Researcher: The target is the excreted virulence factor EspC from an unclassified Nocardioides, or possibly one domain of it. Its binding site spans helices and the loop between them, and the starting design is a 72-residue minibinder with three helices.

Target sequence: MVTVAAAAQALTADAERWTGVSEALGKAASAVGGLAVASGDFPSRGSVDTLYPSLMEKVTGLLVSGRNEAKEVSDELLDVKRVITSADENAKASIEQFWDYTF

Starting binder: MSKEKRKEAKKEVKEAKKLIKKYFGKSPDGKKLLKYLSALLMILDFLDDDDDDDYDEEEVEAVEDAIKDALA

In silico complex, binder last:
């Protein structure tokens, strides 16, 4: 199972998986961004009212960042696929550009 | 805040938490995001259950503590 065709198929499946991760994180960012906070949505405790905007900014920022990172992984997997299915020796360096992600 | 938007946001946040834990769970940013998303879910659950009159002070404190811990 160590053929170029089998490796290319595996890379395509992995790229599709990472695209799915990217899309799910983007959907979450949009859904969270659509939440409107009105004065009085929280009990008058003070802390939640003042902390909520900071939390939303950080959530949205990290969701978008994660979306972008997952998309880059997918794109890089497809770039590796192109390299191994072509005769271009200069493209071999791109194989070493995989992100250091924890699985 | 619309109940429908809140329900959709809960759904999408829960899915995102699952994926972040699976694929970014050892990343520092992934770990931060998991904390932030957990705090957000607590807020959204609070808004669903505690409209105005009879909220549990321990529940409010737990939400506040989760937000403060996540933002620290």
């Amino acid at each position: 199972m160590v053929t170029v065709a089998a490796a290319a198929q595996a890379l395509t499946a992995d790229a599709e998986r990472w695209t799915g991760v990217s899309e799910a994180l983007g959907k979450a960012a949009s859904a969270v961004g659509g939440l409107a906070v009105a004065s009085g949505d929280f009990p008058s405790r003070g802390s939640v009212d003042t902390l909520y905007p900071s939390l939303m900014e950080k959530v949205t920022g990290l969701l978008v960042s994660g979306r972008n990172e997952a998309k880059e992984v997918s794109d890089e997997l497809l770039d590796v696929k192109r390299v191994i299915t072509s005769a271009d020796e200069n493209a071999k360096a791109s194989i070493e550009q995989f992100w250091d992600y924890t699985f | 805040m619309s109940k429908e938007k809140r329900k959709e946001a809960k759904k999408e946040v829960k899915e995102a938490k699952k994926l972040i834990k699976k694929y970014f769970g050892k990343s520092p940013d992934g770990k931060k995001l998991l904390k932030y998303l957990s705090a957000l879910l607590m807020i959204l659950d609070f808004l669903d259950d505690d409209d105005d009159d009879d909220y549990d002070e321990e529940e409010v404190e737990a939400v506040e503590d989760a937000i403060k811990d996540a933002l620290a």

Modeller: The structures and binding effects discussed here, however plausible, are computed rather than measured.

Researcher: Binder Glu8, in helix 1, only grazes target Ala31. What does p.Glu8Lys do?

Modeller: It is predicted to be tolerated, and the starting design remains the current lead. Lysine also just brushes that alanine, so charge probably matters little here. Helix 3 gains contacts with target Gly46, Ser47 and Val48, without evident benefit.

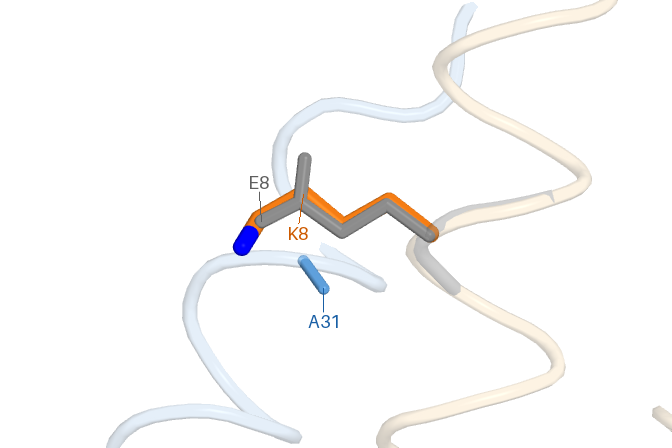
The p.Glu8Lys substitution beside target Ala31, with the old side chain gray, the new one orange and target residues blue. Dashes in these pictures mark polar contacts in a single prediction; the text counts only contacts that most of the models share.

Researcher: What about p.Tyr55Val? That tyrosine sits in a binder loop and rests against target Pro43.

Modeller: Predicted affinity holds steady, and the substitution is not kept. Valine still meets the proline, while binder Glu57 and Glu64 add contacts with the target loop. The aromatic ring appears dispensable.

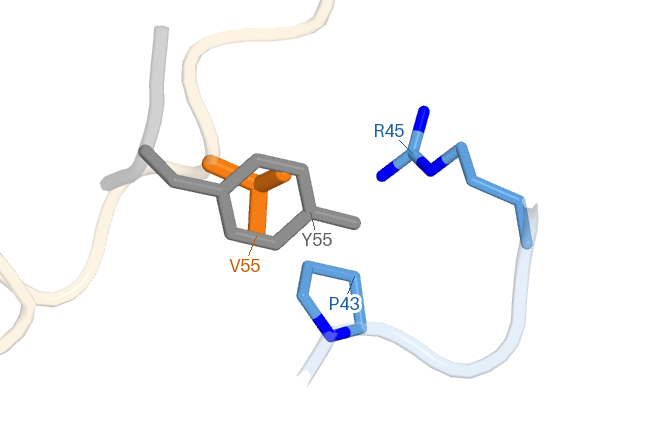
The p.Tyr55Val substitution with target Pro43 and Arg45.

Researcher: Binder Asp53, also in a loop, has no lasting contact with the target. How does p.Asp53Gly fare?

Modeller: It is predicted to be advantageous, and this variant becomes the current lead. Glycine makes no lasting contact either, so contacts do not explain the gain. Greater backbone freedom, or less charge in a very acidic stretch, might help.

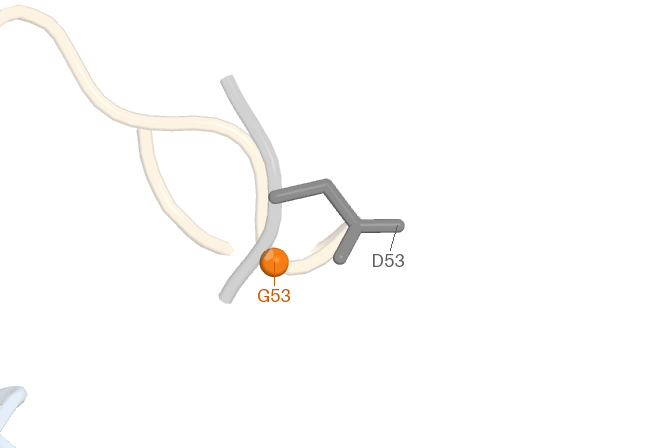
The p.Asp53Gly substitution, with no target residue near enough to draw.

Researcher: In helix 2, binder Leu44 lightly touches target Leu35. What happens with p.Leu44Val?

Modeller: Predicted affinity falls, so leucine stays. Valine actually sits more firmly against target Leu35, leaving the loss unexplained by contacts. Its shorter, beta-branched side chain may support the binder's helix or core less well.

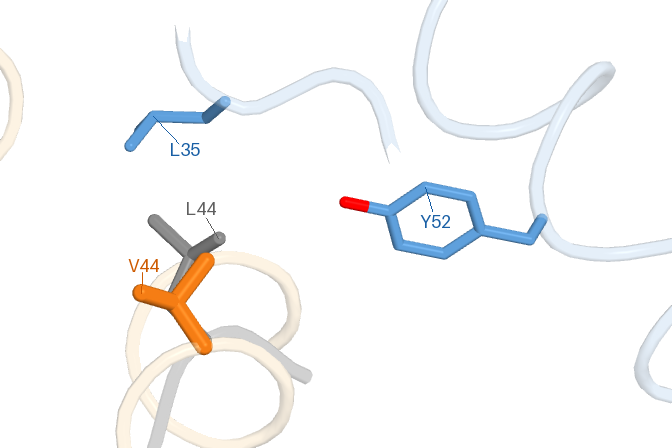
The p.Leu44Val substitution with target Leu35 and Tyr52.

Researcher: Binder Ala9, in helix 1, lies against target Ala31 and Leu35. What is the effect of p.Ala9Trp?

Modeller: It is predicted to be severely damaging and is discarded. The binder can no longer be placed reliably on the target. The likely cause is that a bulky indole cannot fit where a methyl group sits between helices.

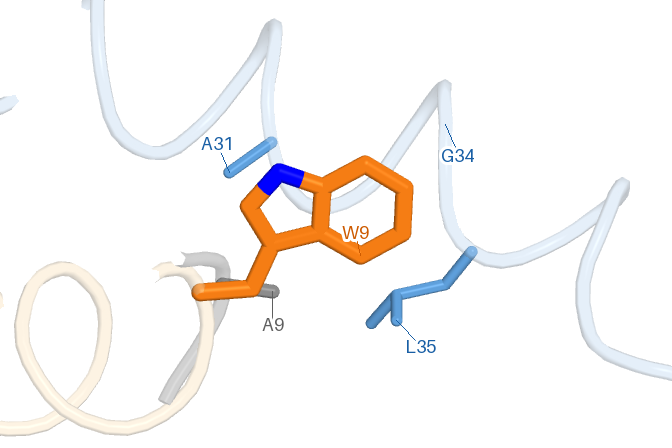
The p.Ala9Trp substitution with target Ala31, Gly34 and Leu35.

Researcher: And p.Val60Asp, in helix 3, where the valine just reaches target Arg45?

Modeller: The modelled interface deteriorates, and valine is retained. Yet aspartate lies against that arginine and forms a salt bridge, with further contacts appearing elsewhere. Perhaps the pairing does not repay the cost of desolvating the charges, or of putting a poor helix former among acidic neighbours.

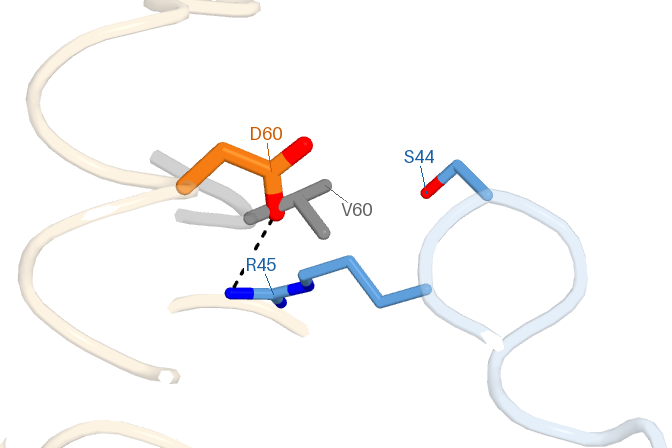
The p.Val60Asp substitution with target Ser44 and Arg45.

Researcher: Binder Ile43, in helix 2, nestles against target Phe42 and Tyr52. What follows from p.Ile43Val?

Modeller: Predicted affinity rises, and this variant, which also carries Gly53, becomes the current lead. Valine keeps both aromatic partners. Binder Leu37 and Leu40 now engage target Val59 in place of binder Tyr36, while binder Glu12 loses its salt bridge to target Lys27. A slightly smaller side chain may let helix 2 settle more snugly.

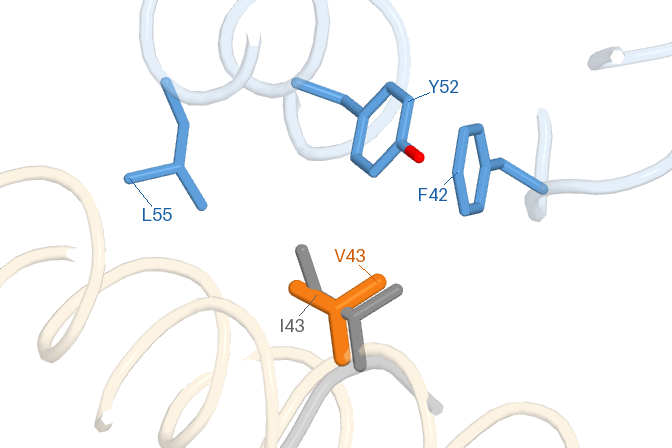
The p.Ile43Val substitution with target Phe42, Tyr52 and Leu55.

Researcher: On the same helix, binder Leu37 contacts target Val59 and Leu63. How does p.Leu37Asn compare?

Modeller: The modelled interface deteriorates sharply, so the lead is unchanged. Asparagine only skims those residues, although binder Tyr36 regains target Val59. A polar amide is probably a poor replacement for leucine against this hydrophobic patch.

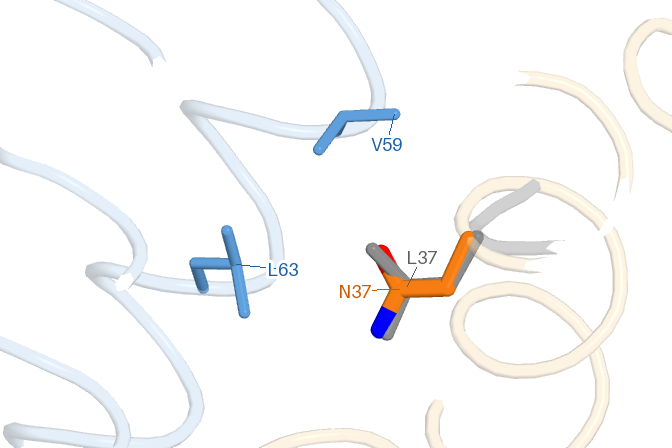
The p.Leu37Asn substitution with target Val59 and Leu63.

Researcher: Binder Val13, in helix 1, brushes target Val32. What does p.Val13Ala change?

Modeller: Predicted affinity is about the same, and valine stays. Alanine keeps the glancing contact, while gains and losses elsewhere seem to balance. The salt bridge from binder Glu12 to target Lys27 returns without a net advantage.

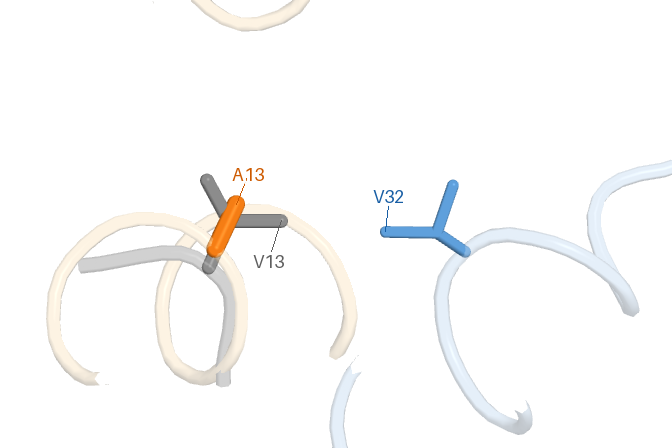
The p.Val13Ala substitution beside target Val32.

Researcher: What about p.Leu47Ser? This helix 2 leucine leans on target Phe42.

Modeller: Predicted affinity falls steeply, and the variant is dropped. Serine still meets the ring, but its small polar side chain presumably covers it poorly. Binder Met1 also loses its backbone hydrogen bond to target Asp41, and binder Leu37 slips off target Val59.

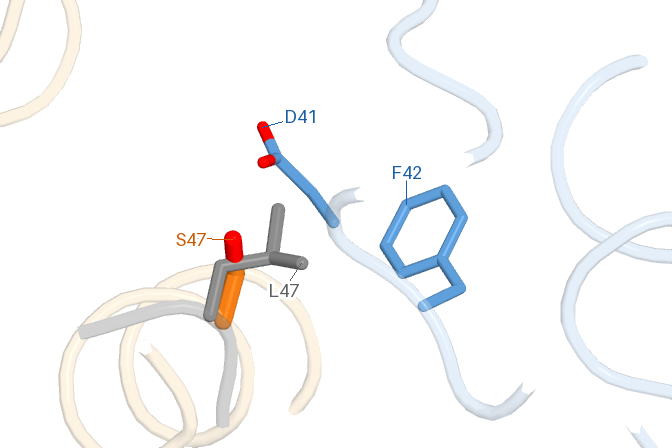
The p.Leu47Ser substitution with target Asp41 and Phe42.

Researcher: Binder Ile20, in helix 1, sits against target Leu25. How does p.Ile20Thr do?

Modeller: It is predicted to be tolerated, though it is not carried forward. Threonine makes only faint contact with that leucine, and binder Leu37 loses target Val59. Tight packing at position 20 seems to contribute little.

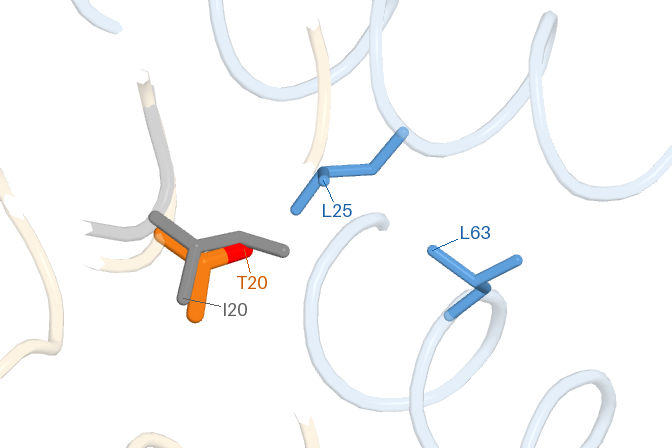
The p.Ile20Thr substitution with target Leu25 and Leu63.

Researcher: Binder Glu12, also in helix 1, lies across target Lys27, Ala28 and Ala31. What comes of p.Glu12Pro?

Modeller: The modelled interface is about as good as before, so the lead stands. Proline keeps the same partners, with some contacts rearranged around target Tyr52 and Val59. It often disrupts helices, but its compact ring against these alanines may offset that cost.

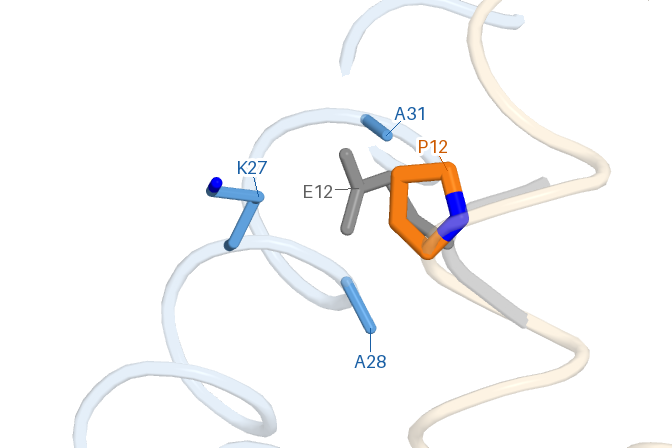
The p.Glu12Pro substitution with target Lys27, Ala28 and Ala31.

Researcher: And p.Ala16Pro, a turn further along, where alanine grazes target Leu25, Ala28 and Leu63?

Modeller: That is predicted to be damaging, and alanine stays. Proline rests on target Ala24 and Ala28, but binder Ala9, Glu12 and Phe24 lose their hold on target Ala31, Ala28 and Ala70, respectively. Such widespread losses suggest that a mid-helix proline bends or shifts helix 1.

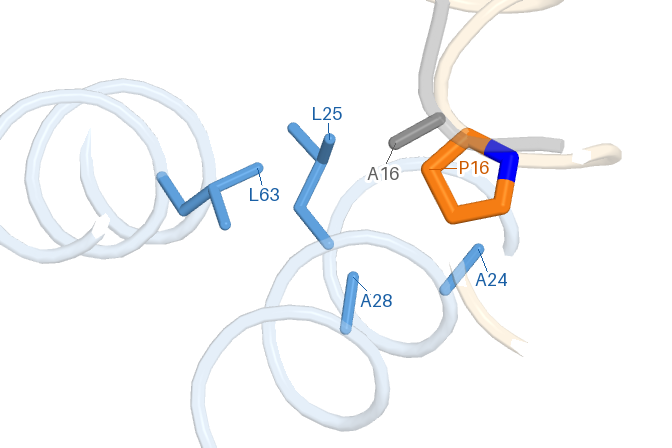
The p.Ala16Pro substitution with target Ala24, Leu25, Ala28 and Leu63.

Researcher: In the lead's loop, Tyr55 still rests on target Pro43. What does p.Tyr55His do?

Modeller: Predicted affinity hardly moves, and tyrosine is kept. Histidine has no persistent target contact, and binder Val60 also leaves the proline. Together with the valine variant, this suggests position 55 is peripheral.

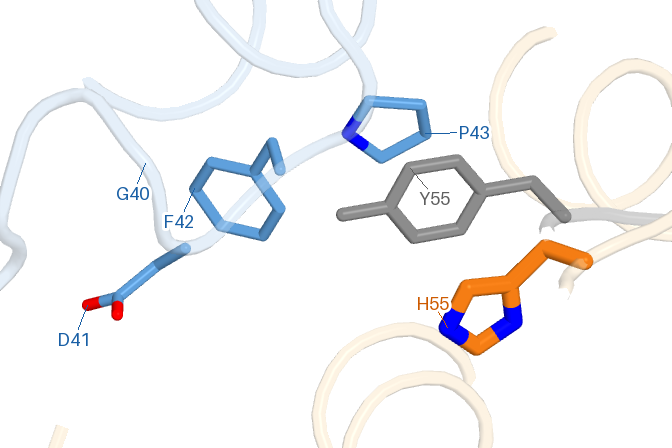
The p.Tyr55His substitution with target Gly40, Asp41, Phe42 and Pro43.

Researcher: Binder Val63, in helix 3, meets target Val48. What is the result of p.Val63Glu?

Modeller: The modelled interface deteriorates greatly, so the substitution is rejected. Glutamate finds no stable partner on the target. It probably removes a useful hydrophobic contact while bringing a charge that is costly to bury.

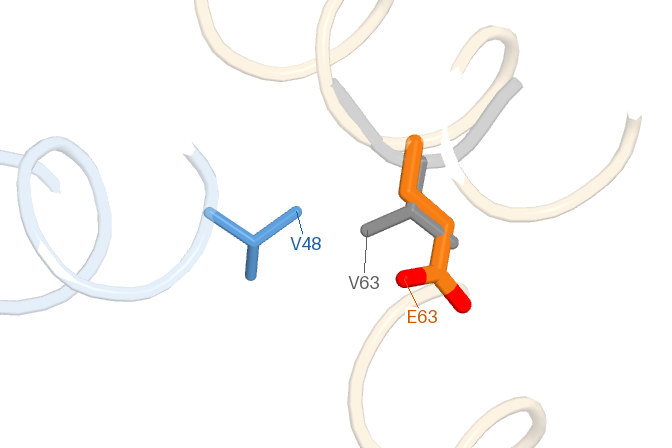
The p.Val63Glu substitution beside target Val48.

Researcher: Further along that helix, binder Lys68 lies on target Leu51. How about p.Lys68Arg?

Modeller: It is predicted to be tolerated, without displacing the lead. Arginine keeps that contact and hydrogen-bonds to target Ser47, and binder Glu64 also reaches the leucine. The new bond may be worth little because water competes for it.

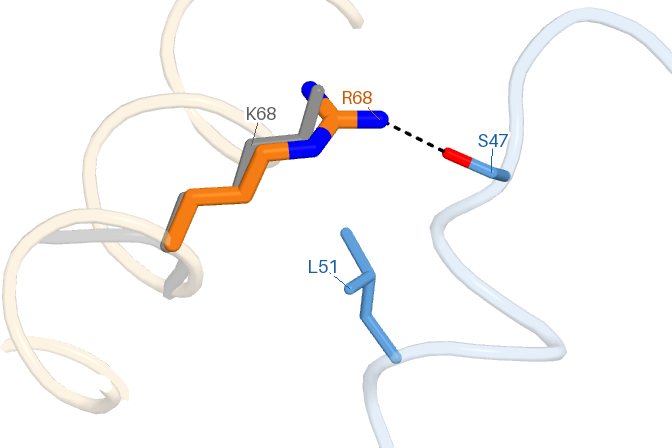
The p.Lys68Arg substitution with target Ser47 and Leu51.

Researcher: Binder Leu19, in helix 1, skims target Val21 and Ala24. What happens with p.Leu19Val?

Modeller: Predicted affinity stays level, and leucine remains. Valine sits more firmly on target Val21, while binder Phe24 loses target Glu69 and Ala70. These changes may cancel out.

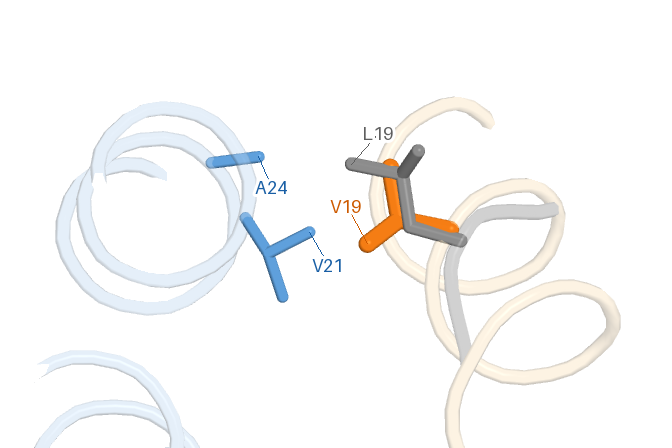
The p.Leu19Val substitution with target Val21 and Ala24.

Researcher: What of p.Glu8Phe, replacing the helix 1 glutamate that just reaches target Ala31?

Modeller: The modelled interface neither improves nor deteriorates appreciably, so the lead holds. The ring makes fuller contact with that alanine. Since glutamate, lysine and phenylalanine fare alike, this is probably a permissive edge position.

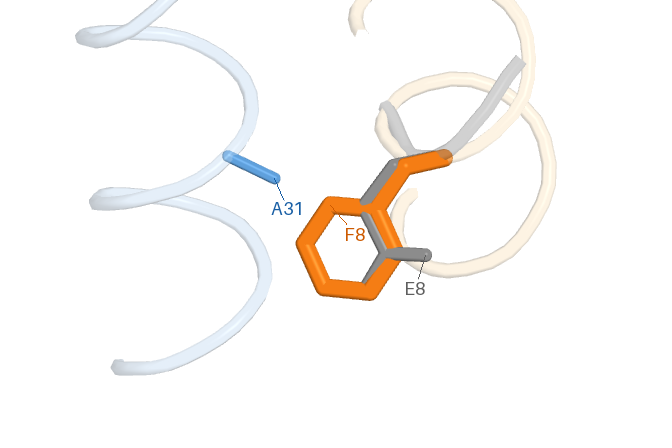
The p.Glu8Phe substitution beside target Ala31.

Researcher: Its neighbour, binder Ala9, is tucked against target Ala31 and Leu35. How does p.Ala9Leu fare?

Modeller: It is predicted to be highly damaging, and alanine is retained. Leucine keeps both partners and adds target Val32, but binder Leu40 loses that valine, binder Leu37 loses target Val59, and the hydrogen bond from binder Met1 to target Asp41 disappears. As with tryptophan, extra bulk probably wedges the helices apart.

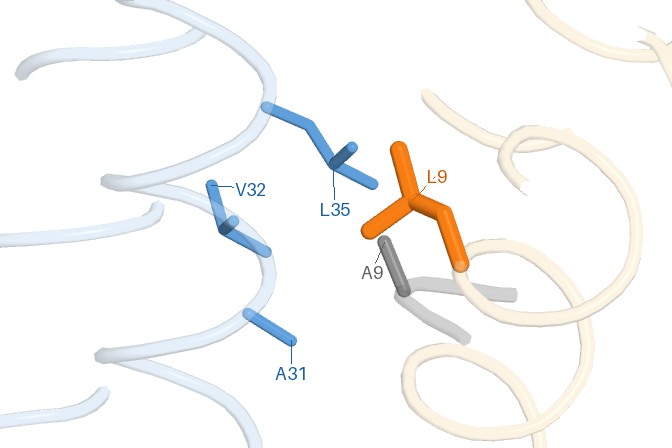
The p.Ala9Leu substitution with target Ala31, Val32 and Leu35.

Researcher: Which design is best overall?

Modeller: The one carrying p.Ile43Val+p.Asp53Gly. Its predicted affinity is far above the starting design's, and its interface is modelled with confidence.

Final binder: MSKEKRKEAKKEVKEAKKLIKKYFGKSPDGKKLLKYLSALLMVLDFLDDDDDGDYDEEEVEAVEDAIKDALA

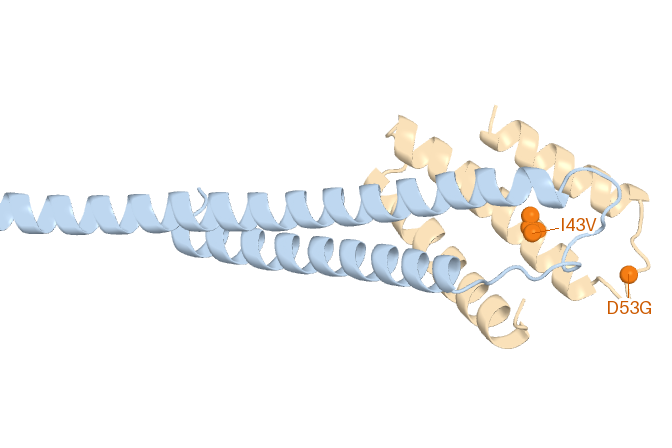
The whole final complex, with the target pale blue, the binder pale orange, and p.Ile43Val+p.Asp53Gly as orange spheres.

Researcher: What does this target want from a binder?

Modeller: The predictions favor a closely fitting hydrophobic face. That means leucine at binder position 37 against target Val59 and Leu63, leucine at 47 against target Phe42, and valine at 63 against target Val48. Size matters too: they favor a small alanine at 9, valine over isoleucine at 43, and leucine over valine at 44. Away from the interface, they prefer glycine to aspartate at 53.

Binder Tyr23, Phe24, Leu33, Tyr36, Leu40 and Ile67 also line the interface, though no variant tests them. Binder positions 8, 12, 13, 19, 20, 55 and 68 accept the substitutions tried without gain.

The predictions argue against bulk at binder position 9, proline at 16, aspartate at 60, and polar or charged side chains at 37, 47 and 63. Here they favor preserving the hydrophobic fit over adding a salt bridge or hydrogen bond.